# A nanobody against a Bradyrhizobium DUF2285 domain-containing protein

The surface covered by this nanobody was largely helical and bordered by loops, with aliphatic side chains lying among charged ones. It belonged to a DUF2285 domain-containing protein from Bradyrhizobium.

Target sequence: MNRPPVDPDVADAAPNESAMTTYDEQHVVTYIRLLQAEGEGADWREVARIVLHIDPEREPERARTAYQSHLARAKWVTEQGRLLRGAGSK

Starting nanobody: EVQLVESGGGVVQPGGSLRLSCAASGFTSSIRLMAWYRQAAGIERELIASILTERFTYYVDSVKGRFTISRDNSENTMYLQMNSLRAEDTGLYYCARMKSWKTPEYYWGQGTLVTVSS

The predicted pose of the binder on its target:
Amino acid sequence: MNRPPVDPDVADAAPNESAMTTYDEQHVVTYIRLLQAEGEGADWREVARIVLHIDPEREPERARTAYQSHLARAKWVTEQGRLLRGAGSK
Amino acid sequence: EVQLVESGGGVVQPGGSLRLSCAASGFTSSIRLMAWYRQAAGIERELIASILTERFTYYVDSVKGRFTISRDNSENTMYLQMNSLRAEDTGLYYCARMKSWKTPEYYWGQGTLVTVSS
């Protein structure tokens, strides 16, 4: 089964910086996929396998850390963008 | 069967404005990631703006403050308001809609051409 051409590799943990990083800019699509999956109630283990390419059965702690950190980062990135540019929006 | 149709491209002088539209059909019930991509000659398509909901948007640095992505209440039409256009904004602008978080493949429109020149 083919991967899409814009499905980048991920680090074991997402950045925890107070500002946007180059890593974040490279992973915006990854972040939005995580948010969409969460909004649809997807099993985090399946999301880690498919979006983050980490097998939760072989590497459960790595998968959990990657999932939790990237999801948290995704929320921060989208909230930061909304606060900075969408201040009139609901 | 999902179809995406872009419109609103054209020729404009530097500093001018354009408003692009992307009409989606074949989807009626759920919100999905939609985005605008841009392709200049000889370059890969690049993400310029994306929208998941009216509250969650993202812009690349090169268009921040100049471009605004939005959607209508039915979520069948997405817009890109482009202000303060520059020559480097010239390119083919594609509407994209993610098929699923499981399959990071997109439905793509055919593109609408934006030319910024004197």

All structures and binding outcomes here were predicted by computation, and none came from an assay. Residues are numbered sequentially along each chain, not by an antibody scheme.

At the outset, the binder's CDR1 lay against target Ile32 and Glu40, CDR2 reached target Val28 and Thr78, and CDR3 placed its Trp101 between target helices. A script chose the mutations, applying each set to the template, the best design up to that step.

## 1. Phe56 to Tyr, Lys102 to Arg

Binder Phe56, in CDR2, rested on target Thr78, while Lys102, in CDR3, paired with target Glu46 and touched Ile50. Applied to the template, the mutations favored predicted binding and were carried forward.

Tyr56 extended to target Lys75 and Glu79, polar neighbors that plausibly suited its hydroxyl. Arg102 added a backbone hydrogen bond with target Arg33, and binder Arg55 gained a salt bridge to Glu79. Either mutation could have been responsible.

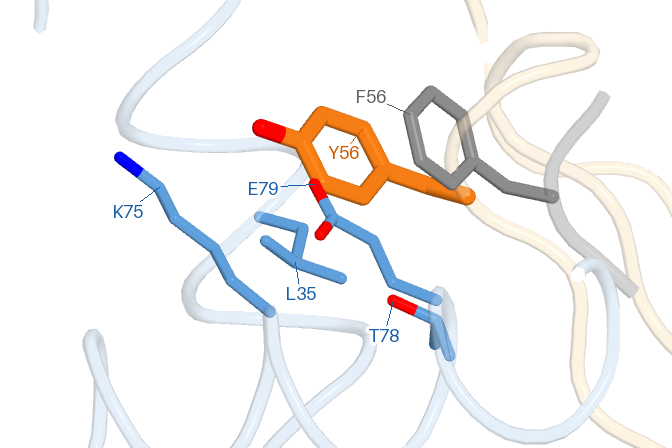
Phe56 to Tyr near target Lys75, Thr78 and Glu79, with the old side chain gray, the new one orange and target residues blue. In every panel, a dashed line is a polar contact in that particular model; some don't hold up in repeat predictions, and the text doesn't count them.

## 2. Leu52 to Arg, Met98 to Glu

Binder Leu52, in CDR2, lay against target Leu35 and Gln36, and Met98, in CDR3, also met Gln36. With both replaced, the binder was predicted to hold the target more loosely, and the template stood.

Glu98 retained its contact, but Arg52 only grazed the helix. Charged side chains probably made poor substitutes for nonpolar packing here.

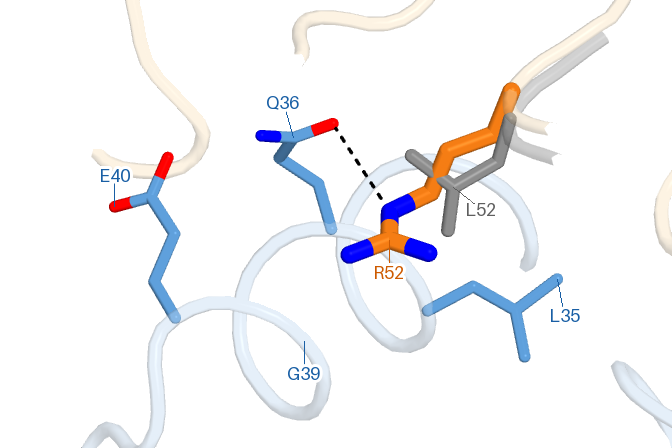
Leu52 to Arg beside target Leu35, Gln36 and Gly39.

## 3. Arg32 to Lys, Glu54 to Met

Binder Arg32, in CDR1, formed a salt bridge with target Glu40, and Glu54, in CDR2, a backbone hydrogen bond with target Arg82. The variant's modelled interaction kept about the strength of the template, which was retained.

Lys32 preserved the bridge and touched target Gln36, suggesting that either cation would serve. Met54 found no lasting partner.

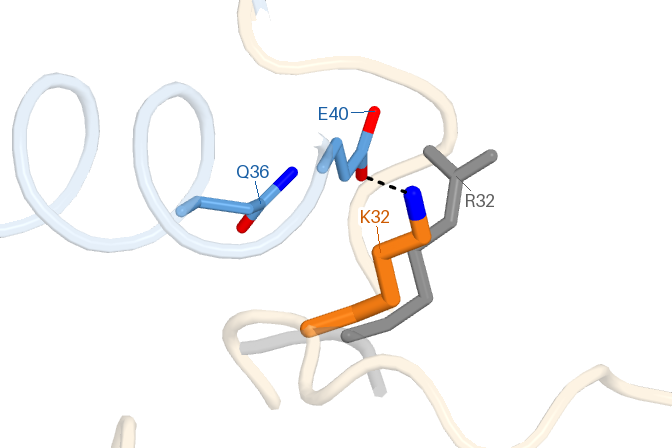
Arg32 to Lys beside target Gln36 and Glu40.

## 4. Tyr56 to Phe, Thr103 to Pro

Binder Tyr56 covered target Lys75, Thr78 and Glu79, whereas Thr103, in CDR3, merely brushed target Arg33. The computed consequence was that binding worsened, and neither mutation was kept.

Phe56 touched only Thr78, and the bridge from binder Arg55 to Glu79 was among the contacts lost. This mirrored step 1 and implicated the hydroxyl, although proline might also have constrained CDR3.

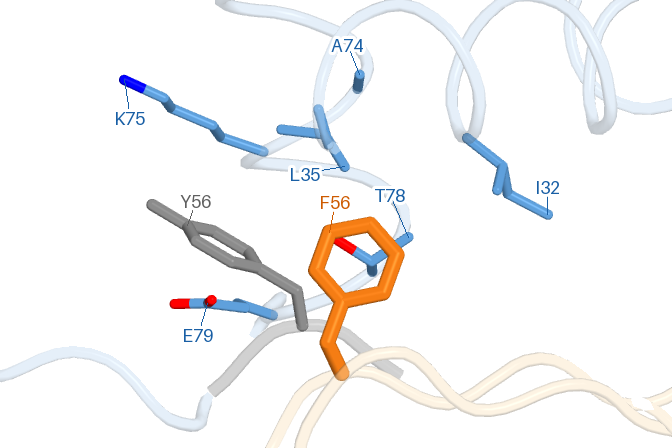
Tyr56 to Phe near target Lys75, Thr78 and Glu79.

## 5. Ile31 to Lys, Thr57 to Ile

Binder Ile31, in CDR1, scarcely reached target Glu40, and Thr57, in CDR2, skimmed target Thr78 and Arg82. Introducing the mutations increased predicted affinity, and both entered the template.

Ile57 settled against target Arg85, while Lys31 only grazed target Gln36. Added nonpolar packing offered one explanation, and a positive charge near Glu40 another.

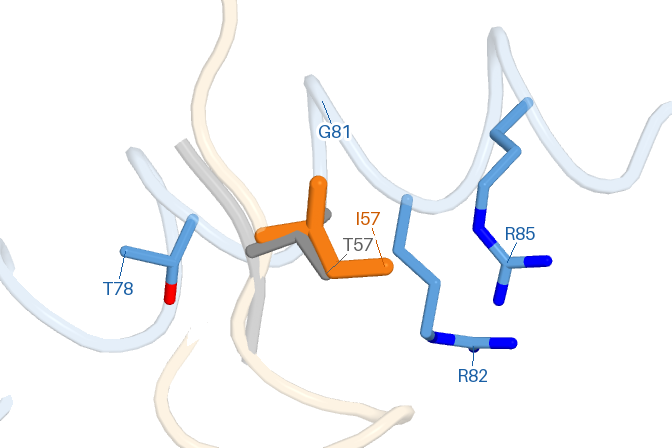
Thr57 to Ile among target Thr78, Gly81, Arg82 and Arg85.

## 6. Glu54 to Ile, Trp101 to Pro, Tyr106 to Thr

Binder Glu54 now paired with target Arg85, and Tyr106, in CDR3, brushed target Val29. Binder Trp101 nestled among target Arg33, Gln36, Ala37, Ala42, Glu46, Val47, Ile50 and Val51. For this binder, the mutations greatly hindered predicted binding and were discarded.

No reliable bound arrangement emerged. Loss of the tryptophan was the likeliest cause, though not isolated, since proline can neither fill an indole's space nor donate a backbone hydrogen bond.

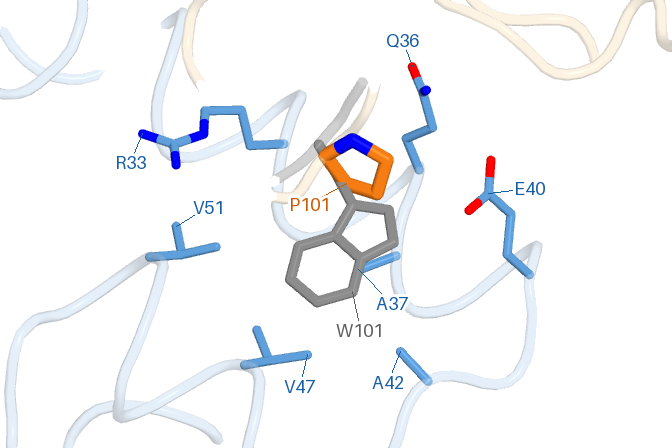
Trp101 to Pro among target Arg33, Ala37, Val47 and Val51.

## 7. Tyr56 to Val, Tyr58 to Met, Pro104 to Glu

In CDR2, Tyr56 contacted target Leu35, Lys75 and Thr78, and Tyr58 covered target Val28 and Val77. In CDR3, Pro104 met target Val6, Asp7 and Arg33. Applied to the template, the mutations strongly disfavored predicted binding and were dropped.

The binder shifted, with Val56 retaining only Thr78 and Met58 only Val28. Glu104 bridged to Arg33 but approached the like-charged Asp7. Repulsion and lost aromatic packing probably outweighed the new ion pair.

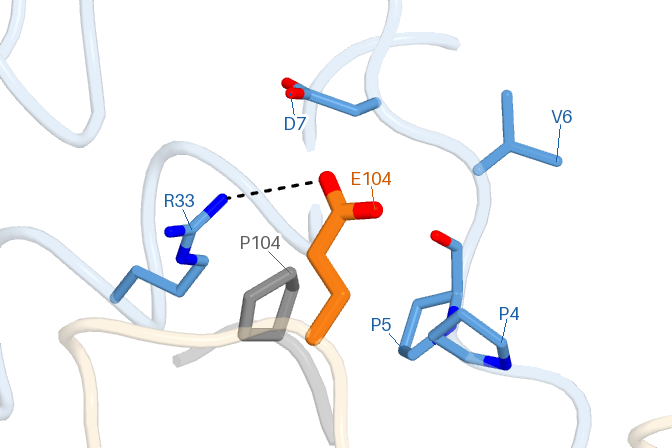
Pro104 to Glu near target Val6, Asp7 and Arg33.

## 8. Tyr58 to Phe, Tyr59 to Thr, Tyr106 to Phe

Binder Tyr58 lay on target Val28 and Val77, its neighbor Tyr59 on target Gly81 and Arg85, and Tyr106 marginally on target Val29. The variant was predicted to bind much like the template and was not adopted.

Phe58 kept both valines and added target Met20, so the hydroxyl appeared dispensable on this nonpolar patch. Thr59 and Phe106 made no persistent contact.

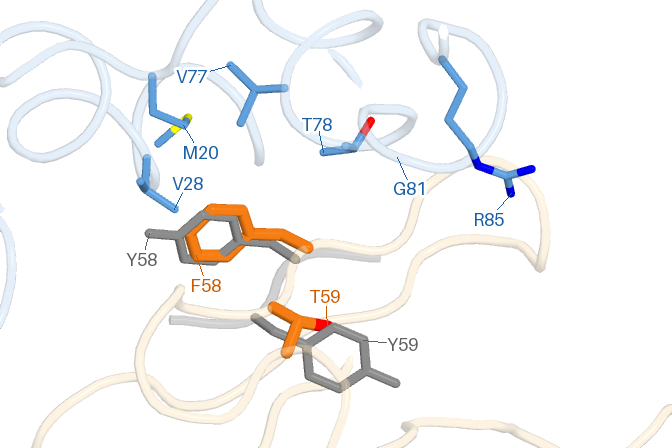
Tyr58 to Phe and Tyr59 to Thr near target Met20, Val28, Val77 and Gly81.

## 9. Leu52 to Val, Thr103 to Ser

Binder Leu52 leaned on target Leu35 and Gln36, and Thr103 hardly touched target Arg33. The variant's modelled interaction gained strength over the template, which it replaced.

Val52 exchanged Gln36 for target Ile32 while keeping Leu35, and Ser103 remained peripheral. The shorter, branched valine may have fitted this aliphatic patch better, although serine's share was not separated.

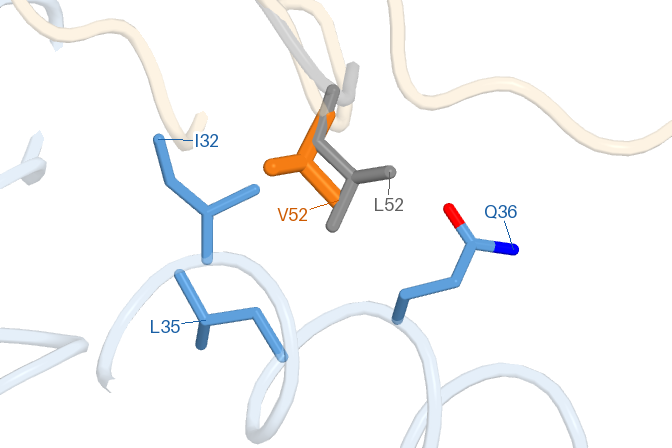
Leu52 to Val beside target Ile32, Leu35 and Gln36.

## 10. Val52 to Leu, Tyr59 to Leu

Binder Val52 sat against target Ile32 and Leu35, and Tyr59 against target Gly81 and Leu84. Predicted binding worsened sharply with these mutations, leaving the template in place.

Leu52 turned from Ile32 back to target Gln36, and Leu59 had no steady partner. Because Tyr59 had been replaced without evident cost in step 8, position 52 was the stronger suspect, though the contacts did not fully explain so large a loss.

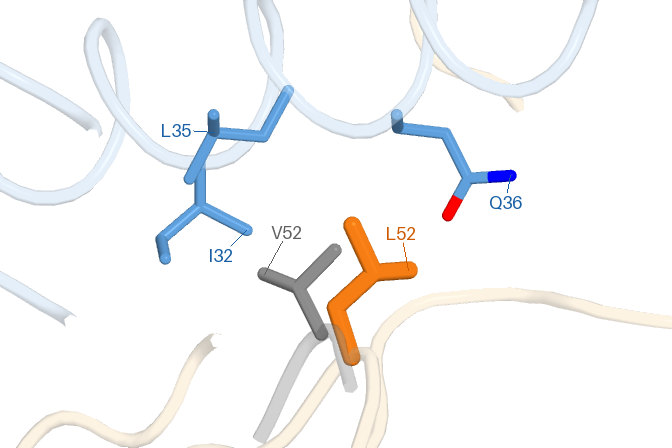
Val52 to Leu beside target Ile32, Leu35 and Gln36.

## 11. Lys31 to Arg, Tyr56 to Phe

Binder Lys31 grazed target Gln36, while Tyr56 rested on target Leu35, Lys75 and Thr78. Introducing the mutations greatly decreased predicted affinity, and they were set aside.

Arg31 formed a backbone hydrogen bond with Gln36, but the binder moved, leaving Phe56 only a glancing contact with target Glu38. The missing hydroxyl, the bulkier arginine or both may have unseated CDR2.

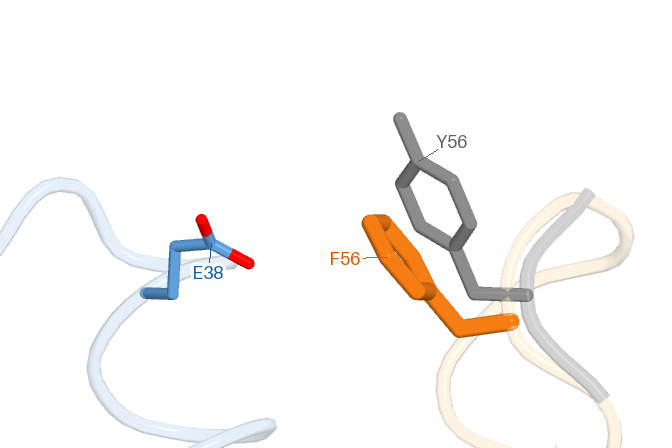
Tyr56 to Phe near target Glu38, with the old binder laid onto the new pose.

## 12. Tyr56 to Asn, Tyr58 to Phe

Binder Tyr56 spanned target Leu35, Lys75 and Thr78, and Tyr58 touched target Val28. For this binder, the pair severely hindered predicted binding and was not retained.

Phe58 met target Val28 and Val77, but Asn56 scarcely reached the surface, and binder Arg55 lost target Glu79. Since Phe58 had been tolerated earlier, position 56 apparently needed a ring's bulk, which polarity could not replace.

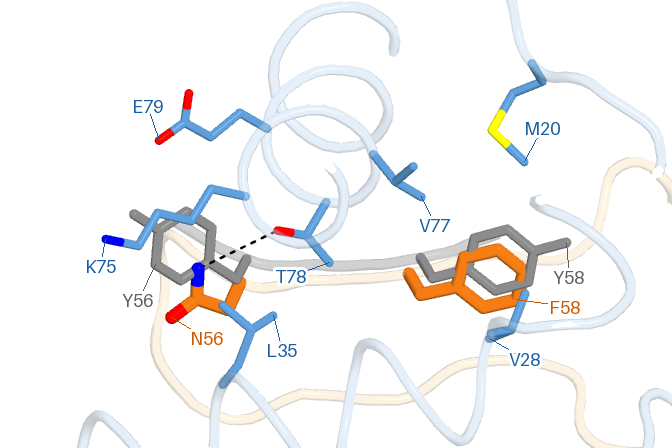
Tyr56 to Asn and Tyr58 to Phe near target Val28, Leu35, Val77 and Thr78.

## 13. Leu33 to Ala, Met98 to Leu, Tyr106 to Phe

Binder Leu33, in CDR1, touched target Ile32 and made a backbone hydrogen bond with Gln36. Binder Met98 lay on target Arg33, and Tyr106 skimmed target Val29. Applied to the template, the mutations favored predicted binding, and all were adopted.

Ala33 kept the hydrogen bond, while binder Ser50 took up contact with Ile32. Leu98 met target Arg33 and Gln36, Phe106 engaged Val29, and framework Leu47 reached target Val28. Trimming one side chain may have let the others seat more closely, but no mutation could be credited alone.

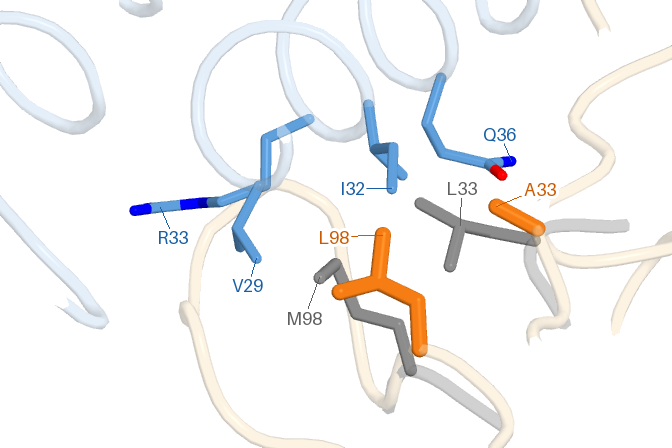
Leu33 to Ala and Met98 to Leu along target Val29, Ile32, Arg33 and Gln36.

## 14. Ala33 to Leu, Val52 to Leu, Tyr56 to Phe

Binder Ala33 was hydrogen-bonded to target Gln36, Val52 met target Ile32 and Leu35, and Tyr56 met target Leu35, Lys75 and Thr78. The variant's modelled interaction lost strength against the template, which stayed.

Leu33 regained Ile32 as binder positions 50 and 52 lost it, consistent with crowding. Phe56 kept the tyrosine's partners, so the contacts did not explain any cost there.

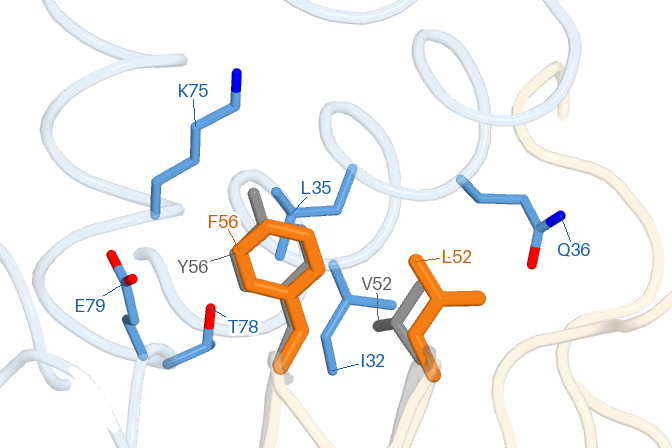
Val52 to Leu and Tyr56 to Phe near target Ile32, Leu35, Lys75 and Thr78.

## 15. Arg102 to Thr, Ser103 to Lys

Both binder residues made backbone hydrogen bonds with target Arg33, and Arg102 also paired with target Glu46 and touched Ile50. Predicted binding held about level after the mutations, and the template was unchanged.

Thr102 kept the hydrogen bond and Ile50 but not the salt bridge, while Lys103 only brushed Arg33. The bridge therefore seemed to contribute little, unless the new lysine's charge compensated.

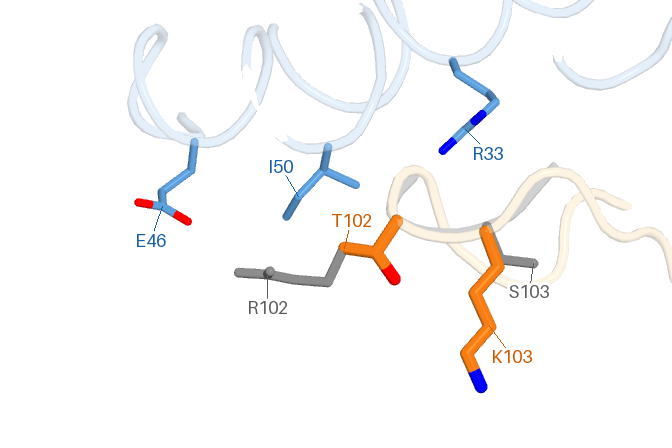
Arg102 to Thr and Ser103 to Lys near target Arg33, Glu46 and Ile50.

## 16. Arg55 to Asn, Tyr56 to Trp

In CDR2, Arg55 paired with target Glu79, and Tyr56 covered target Leu35, Lys75 and Thr78. Introducing the mutations left predicted affinity essentially unchanged, and the template was kept.

Trp56 occupied the same patch and reached Glu79. Asn55 traded the salt bridge for a backbone hydrogen bond with target Arg82, and binder Ile57 lost its main-chain bond to Thr78. Another aromatic hydrogen-bond donor thus appeared acceptable at position 56.

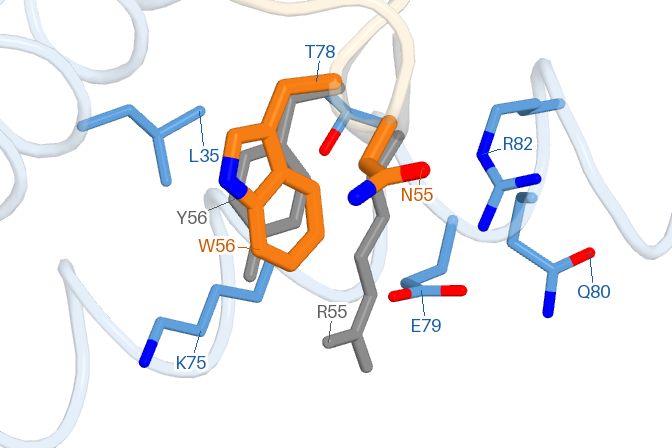
Arg55 to Asn and Tyr56 to Trp near target Leu35, Thr78, Glu79 and Arg82.

## The resulting design

The best design was the template from step 13, predicted to bind far better than the starting nanobody. It carried Lys31, Ala33, Val52, Tyr56, Ile57, Leu98, Arg102, Ser103 and Phe106, accumulated in steps 1, 5, 9 and 13.

Final sequence: EVQLVESGGGVVQPGGSLRLSCAASGFTSSKRAMAWYRQAAGIERELIASIVTERYIYYVDSVKGRFTISRDNSENTMYLQMNSLRAEDTGLYYCARLKSWRSPEFYWGQGTLVTVSS

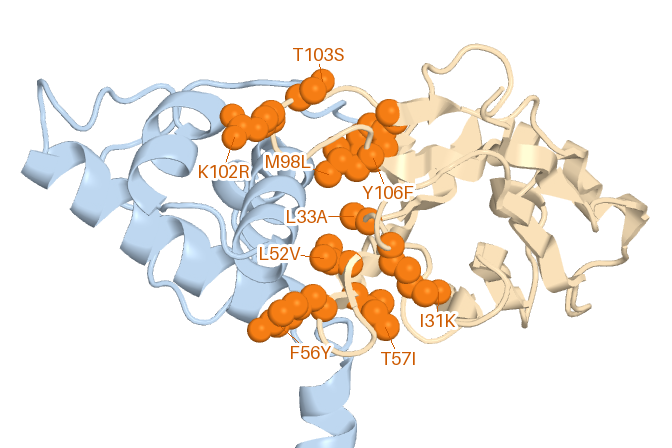
The final complex, with the target pale blue, the binder pale orange and side chains that differ from the start as orange spheres.

## What the predictions favored

Because mutations always came in groups, preferences at single positions remained inferences. Aromatic binder residues appeared to carry the interface: Trp101 in the pocket lined by target Ala37, Val47, Ile50 and Val51, Tyr or Phe at 58 over target Val28 and Val77, and Tyr or Trp at 56 against target Leu35, Lys75 and Thr78.

Around these, the predictions favored compact nonpolar residues near target Ile32, namely Ala at binder position 33 and Val at 52, with hydrophobic support from Ile57, Leu98 and Phe106. Either Arg or Lys at binder position 32 paired with target Glu40, whereas the salt bridges from binder positions 55 and 102 seemed replaceable.

The predictions disfavored combinations that removed the binder's Trp101, placed Phe or a small residue at 56, returned Leu to 52, introduced charge at 52 and 98, or set an acid at 104 beside target Asp7.